Client: A glutamate on one strand of my target lies between a pair of binder arginines. The target is YwqK, the antitoxin of the YwqJK module from Actinopolyspora biskrensis.

Target sequence: MSMLFRLKSSLGRGVMFRITEDEVESGFDETALYQGFPFTGEVVEETRGGVLVALTTYVDGVPDGVTKEWYPDGAKRSEGYNSRGRAIGTHVEWHKNGTLAREARFSDTGGYLGQRRWDDDGTLTLDDF

Starting minibinder, 69 residues: NEKLKELIDKYDEFQEDENFTYQDFLDALEEIGVDPSGFKELVKGKTEQQQRILMRPIYHRIKKKLKKE

Predicted structure:
């Protein structure tokens, strides 16, 4: 049970307590609760066949840390980082065929800075930087 | 129950199909009688990735509610 409270290291990584989305309750303010308390750790979603499709890191019930998604065949779908419930830095999404689909950028305080989008043959379809 | 089956099938589509959007899922909720208006407001200003992150706990909450019916 001591692993339930592993803290994030100074590098922002560590072994965290992991639960599934169906174990999460929502508070009035959309805070992620586990057994009545704001959750700290990783929340994952799986397909009905047990395939990992999503992982979001939470601190005190809000997204804080890495967030990743996969298509059910295991291909990467998205990757990004949150701080105190806000997206920060670069958030990337890929098409099912593995090509880049979207790049969005956020300030260190969560301000939207712009995005680019591509179709699945690599053609740039939006450049809002 | 039939509403539960439809909900689960649409959620599988949401996870599998890159072209199945958050809005498509909200439309499916409305078709089975779940009022999506609060969820529409929650996602304003959010990216598609952020919308998916928000939808997953919403799905499980609705699923649990429908199982009780």
């Amino acid at each position: 049970m001591s692993m339930l409270f592993r803290l994030k290291s100074s590098l922002g990584r560590g072994v965290m307590f992991r639960i599934t989305e169906d174990e999460v309750e929502s508070g009035f303010d959309e805070t992620a609760l586990y057994q009545g308390f704001p959750f700290t750790g990783e929340v994952v979603e799986e397909t009905r066949g047990g395939v990992l499709v999503a992982l979001t890191t939470y601190v005190d019930g809000v997204p804080d840390g890495v967030t990743k998604e996969w298509y059910p065949d295991g291909a990467k779908r998205s990757e990004g980082y949150n701080s105190r419930g806000r997206a920060i830095g670069t958030h990337v999404e890929w098409h099912k065929n593995g090509t880049l689909a979207r790049e969005a950028r956020f300030s260190d305080t969560g301000g939207y800075l712009g995005q680019r989008r591509w179709d699945d043959d690599g053609t740039l379809t939006l450049d809002d930087f | 129950n039939e509403k539960l089956k439809e909900l689960i099938d649409k959620y599988d589509e949401f996870q599998e199909d890159e072209n199945f959007t958050y809005q498509d899922f909200l439309d499916a909720l409305e078709e089975i009688g779940v009022d999506p208006s609060g969820f529409k407001e929650l996602v304003k200003g959010k990216t598609e990735q952020q919308q998916r992150i928000l939808m997953r706990p919403i799905y499980h909450r609705i699923k649990k509610k429908l199982k009780k019916e």

Consultant: That is target Glu69, facing binder Arg52 and Arg56. All structures and binding changes here are computed for each variant, not measured.

Client: In the binder, Glu18 touches target Tyr71, His95 and Lys96, while Arg52 forms salt bridges with target Glu69 and Glu93. Is Glu18Phe with Arg52Phe harmful or helpful?

Consultant: Very harmful, by prediction, and no reliable pose emerges. Phenylalanine can reproduce neither residue's polar bonds, which may be why.

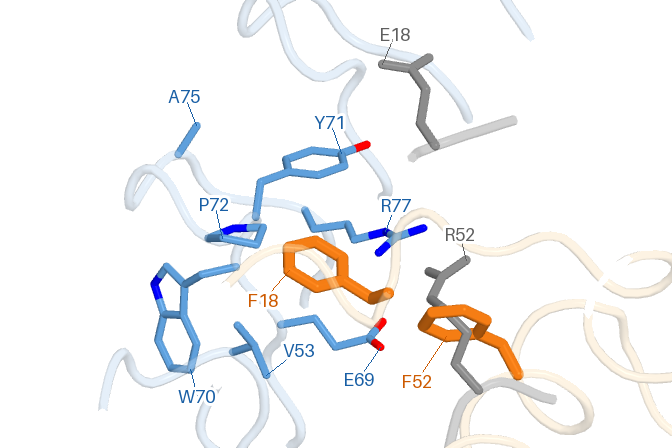
Glu18Phe and Arg52Phe overlaid on the earlier pose near target Glu69, Tyr71 and Arg77, with old side chains gray, new ones orange and target residues blue. Here and below, any dashes link polar atoms that lie close in one sampled model; only those that persist from model to model count as bonds in the text.

Client: Tyr11 hydrogen-bonds to target Glu45, and Arg56 pairs with Glu69. Does the Tyr11Pro, Arg56Val variant retain less affinity?

Consultant: Yes, far less is predicted, with uncertain placement. Proline may disrupt the first helix, and valine cannot make the salt bridge.

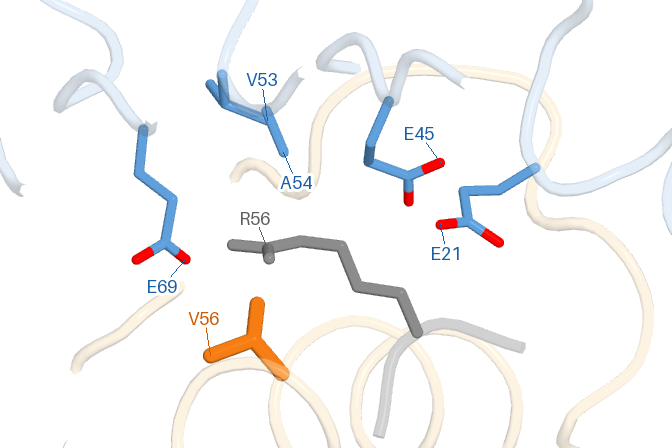
Arg56Val overlaid on the earlier pose, near target Glu21, Glu45 and Glu69.

Client: Ile53 rests against target Thr67, next to Arg52's salt bridges. Does Arg52Tyr with Ile53His strengthen or weaken the complex?

Consultant: It greatly weakens the modelled complex, leaving no dependable pose. Losing positive charge beside the target's glutamates is a plausible cause.

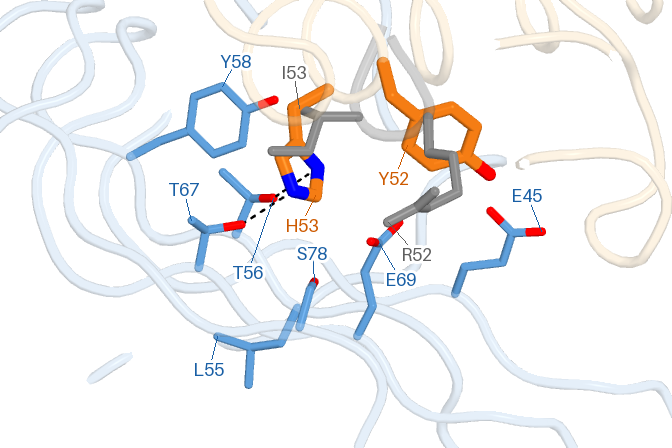
Arg52Tyr and Ile53His near target Thr67, Glu69 and Ser78.

Client: Phe14 grazes target Arg77, and Arg56 lies against Glu21, Glu45 and Ala54 as well as Glu69. Is binding preserved, improved or reduced following Phe14Leu and Arg56Lys?

Consultant: Sharply reduced in the prediction, with the pose unresolved. Lysine keeps the charge, so arginine's reach and broad hydrogen-bonding tip may matter, though Phe14Leu could contribute.

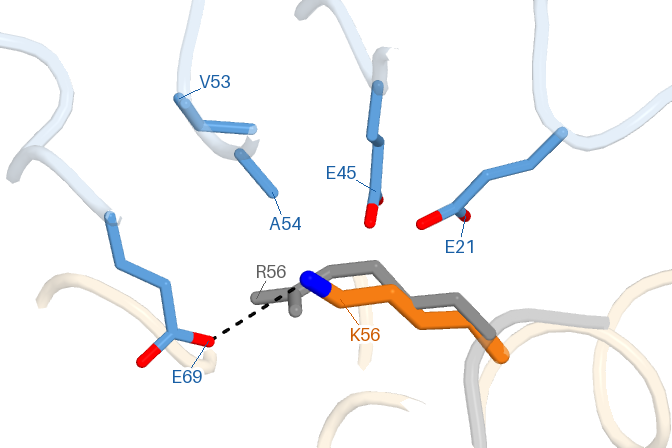
Arg56Lys near target Glu21, Glu45 and Glu69.

Client: If Ile53Glu and Arg56Tyr replace those contacts with target Thr67 and Glu69, should we expect improvement?

Consultant: No, expect a steep decline and no trustworthy pose. Adding an acid while removing a base probably suits this acidic surface poorly.

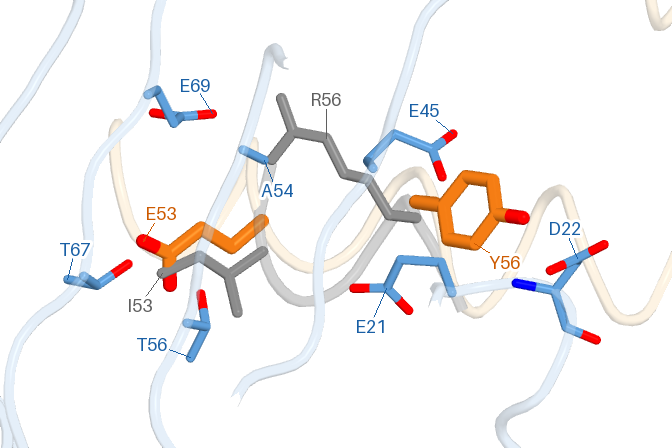
Ile53Glu and Arg56Tyr overlaid on the earlier pose, near target Glu45, Thr67 and Glu69.

Client: Gln15 has a backbone hydrogen bond with target Arg77, which Arg52 also touches. Is Gln15Met with Arg52Trp harmful or helpful?

Consultant: Predicted to be very harmful, and the binder sits differently. Met15 lies against Arg77, while Trp52 meets target Glu93 and Arg102. Losing the Glu69 pairing may unseat it.

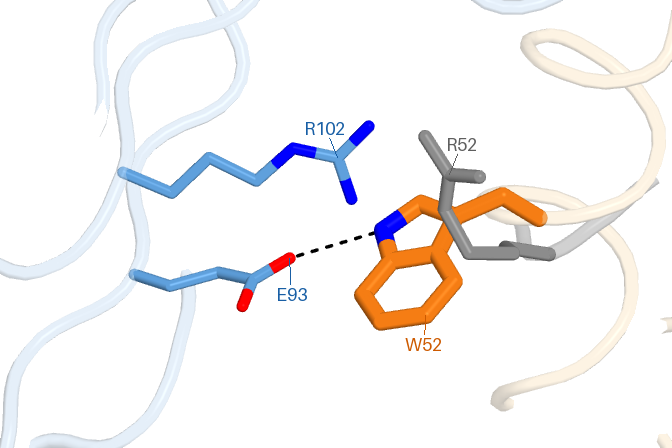
Arg52Trp near target Glu93 and Arg102, with the old binder overlaid on the new pose.

Client: Ile8 brushes target Arg48, and Ile62 has no lasting contact. Does the Ile8Tyr, Ile62Val variant retain less affinity than the start?

Consultant: No, it is predicted to hold more, and becomes the current lead. Tyr8 packs against Arg48, plausibly because a flat ring suits arginine. Val62 makes no steady contact, but binder His60 and Lys63 gain bonds to target Asp22. Either replacement could be responsible.

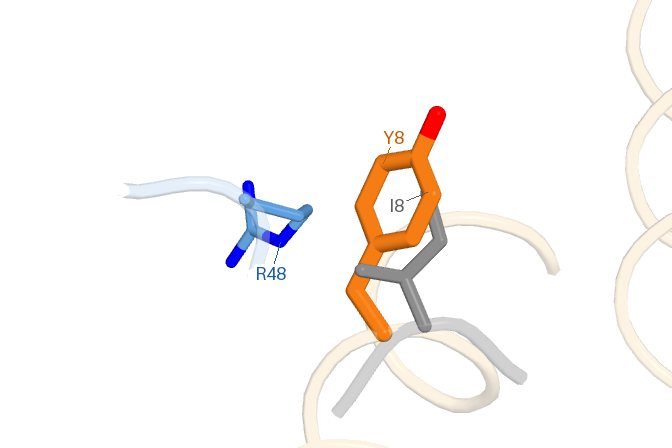
Ile8Tyr beside target Arg48.

Client: Tyr11 bonds to target Glu45, and Pro57 hardly reaches Glu21. Does Tyr11Phe with Pro57Arg strengthen or weaken the complex?

Consultant: It strengthens the predicted complex, and both carry forward in the current lead. Phe11 still packs against Glu45. Arg57 forms a salt bridge with Glu21, touches target Val24 and hydrogen-bonds to Tyr58, while binder Gln49 shifts to target Thr67. Extra charge pairing and a helix freed of proline may both help.

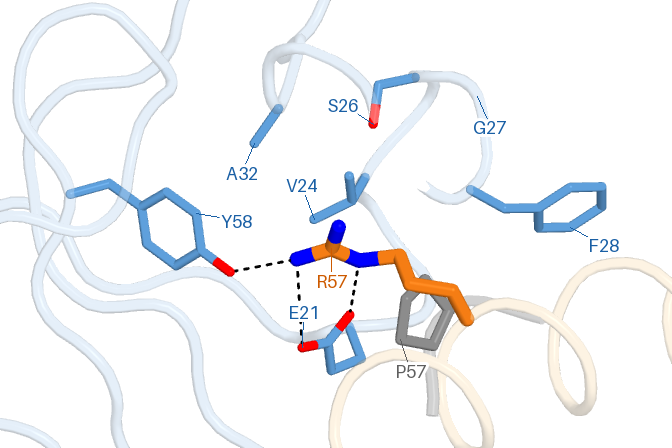
Pro57Arg near target Glu21, Val24 and Tyr58.

Client: Gln49 now hydrogen-bonds to target Thr67, and Arg56 still pairs with Glu69. How does binding fare following Gln49Met and Arg56Trp?

Consultant: Predicted binding is reduced. Met49 packs against target Thr67, Ser78, Glu79 and His91, and Trp56 against Glu45, Ala54 and Glu69. Packing apparently cannot repay the lost polar bonds.

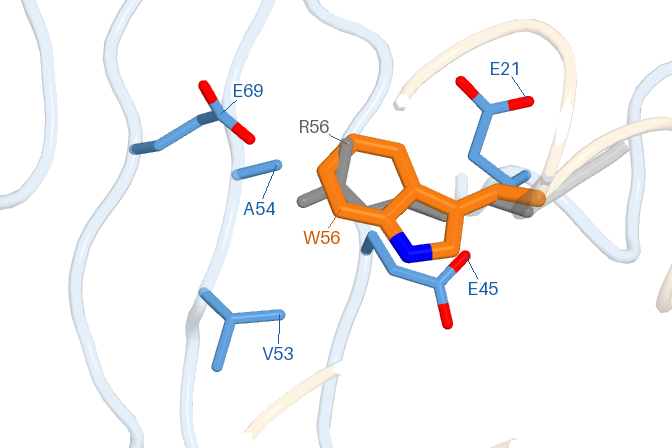
Arg56Trp near target Glu45, Ala54 and Glu69.

Client: Glu18 bonds to target His95 and the Lys96 backbone, and Phe39 touches target Phe28. Should we expect improvement from Glu18Asn and Phe39Trp?

Consultant: No, expect no meaningful change, so the current lead stays. Asn18 keeps target Tyr71 and His95, while Trp39 loses steady contact. The charge at position 18 seems dispensable.

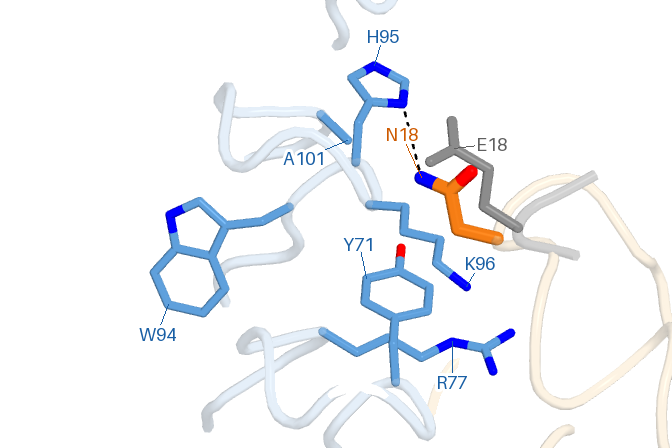
Glu18Asn near target Tyr71, His95 and Lys96.

Client: Val43 has no steady target contact. Glu48 pairs with target Arg117 but lies near the like-charged Glu93. Is Val43Pro with Glu48Pro harmful or helpful?

Consultant: Neither, as the prediction is roughly neutral. Pro43 stays off the interface, and Pro48 packs against Glu93 and Arg102. Relief from repulsion may offset the lost salt bridge.

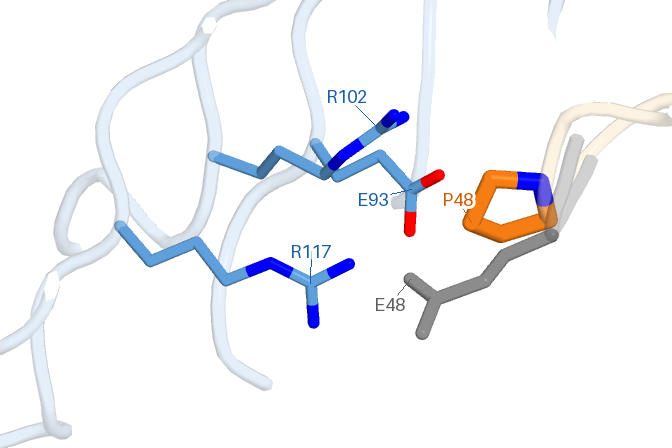
Glu48Pro near target Glu93, Arg102 and Arg117.

Client: Binder Thr47 touches target Phe106, and Ile58 touches Phe28. Does the Thr47Phe, Ile58Trp variant retain less affinity?

Consultant: No, about the same is predicted. Phe47 spreads across target His91, Arg102, Ala104 and Phe106, while Trp58 leaves Phe28 and just grazes Glu30. Gain and loss may cancel.

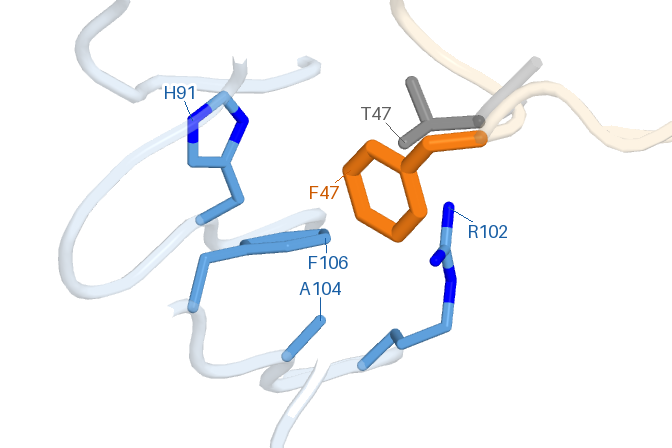
Thr47Phe near target His91, Arg102, Ala104 and Phe106.

Client: Glu48 pairs with target Arg117, and Lys63 with Asp22. Does Glu48Lys with Lys63Arg strengthen or weaken the complex?

Consultant: It does neither in the model. Lys48 only skims target Glu93 and Arg102, and Arg63 keeps the Asp22 bridge. Position 48 appears tolerant of either charge.

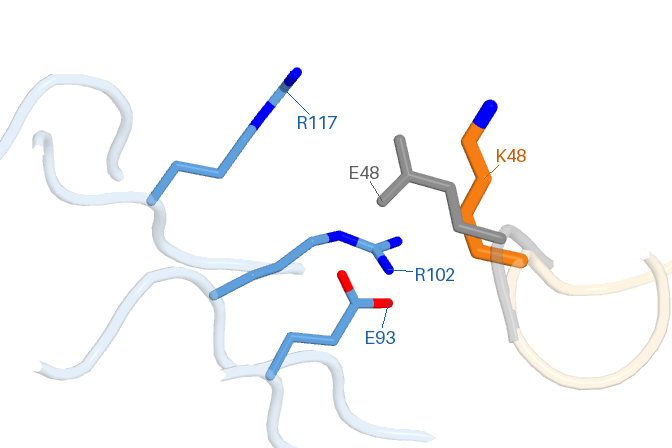
Glu48Lys near target Glu93, Arg102 and Arg117.

Client: Glu16 touches target Pro72 and pairs with Lys96, while Arg52 bridges Glu69 and Glu93. Is binding preserved, improved or reduced following Glu16Asp and Arg52Met?

Consultant: Greatly reduced, by prediction. Asp16 keeps Pro72 and the Lys96 salt bridge, though not the backbone bond. Met52 scarcely reaches Glu69 or Arg77, making its lost salt bridges the likelier cause.

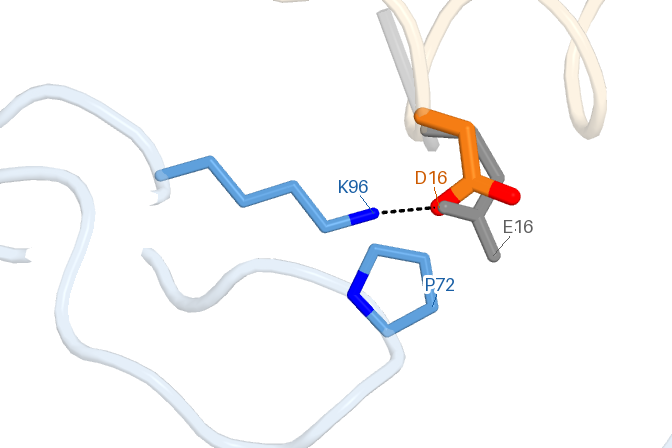
Glu16Asp beside target Pro72 and Lys96.

Client: Glu18 bonds to target His95 and Lys96, and Glu48 to Arg117. Should we expect improvement from Glu18Pro with Glu48Pro?

Consultant: No, expect little change. Pro18 keeps only target Tyr71, and Pro48 rests against Arg102. Glu18's hydrogen bonds seem to add little.

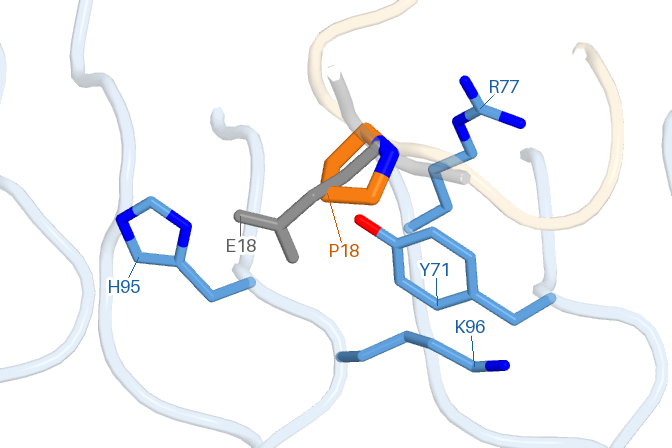
Glu18Pro near target Tyr71, His95 and Lys96.

Client: Phe14 has a backbone bond with target Arg77, and Glu48 pairs with Arg117. Is Phe14Leu with Glu48Pro harmful or helpful?

Consultant: Helpful, the model predicts, giving a new current lead. Leu14 keeps the backbone bond, Pro48 packs against target Glu93 and Arg102, and binder Phe11 gains target Thr47 and Arg48. Glu48Pro is neutral with other partners, so Leu14 or the combination may matter, but the contacts don't settle it.

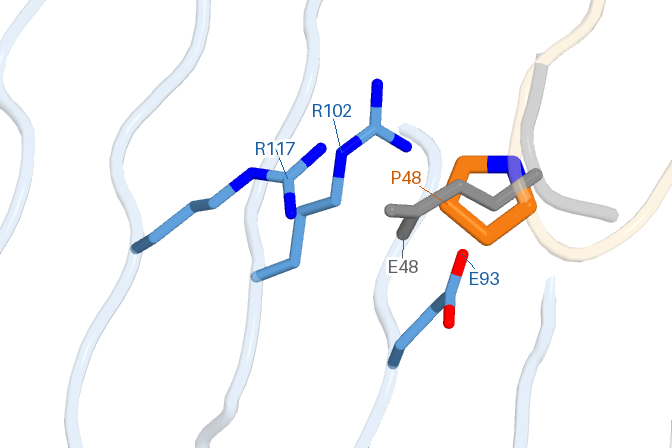
Glu48Pro beside target Glu93, Arg102 and Arg117.

Client: Which design is best overall?

Consultant: That one, carrying Ile8Tyr, Tyr11Phe, Phe14Leu, Glu48Pro, Pro57Arg and Ile62Val. It is predicted to bind far better than the start, with a confidently modelled interface.

Final sequence: NEKLKELYDKFDELQEDENFTYQDFLDALEEIGVDPSGFKELVKGKTPQQQRILMRRIYHRVKKKLKKE

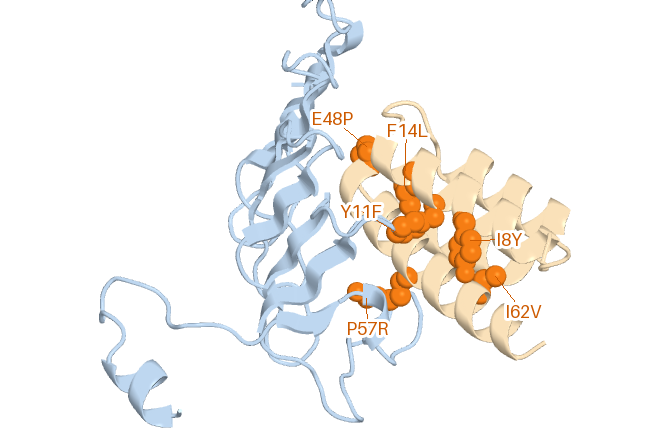
The final complex, with the target pale blue, the binder pale orange and side chains that differ from the start as orange spheres.

Client: What does this target want from a binder?

Consultant: The predictions favor a basic helix against its acidic face: binder Arg52 at target Glu69 and Glu93, Arg56 at Glu69, Arg57 at Glu21, and His60, Lys63 and Lys64 near Asp22. They also favor aromatic rings at binder positions 8 and 11 against target Arg48 and Glu45, and leucine at 14 together with proline at 48. Hydrophobic side chains at 39, 42, 54 and 58 cover target Phe28 in the best model, while positions 18 and 48 accept varied chemistry.

Above all, they argue against replacing Arg52 or Arg56, whether with aromatics, aliphatics or, at 56, even lysine. Every such design is predicted to bind worse, although each also carries another replacement.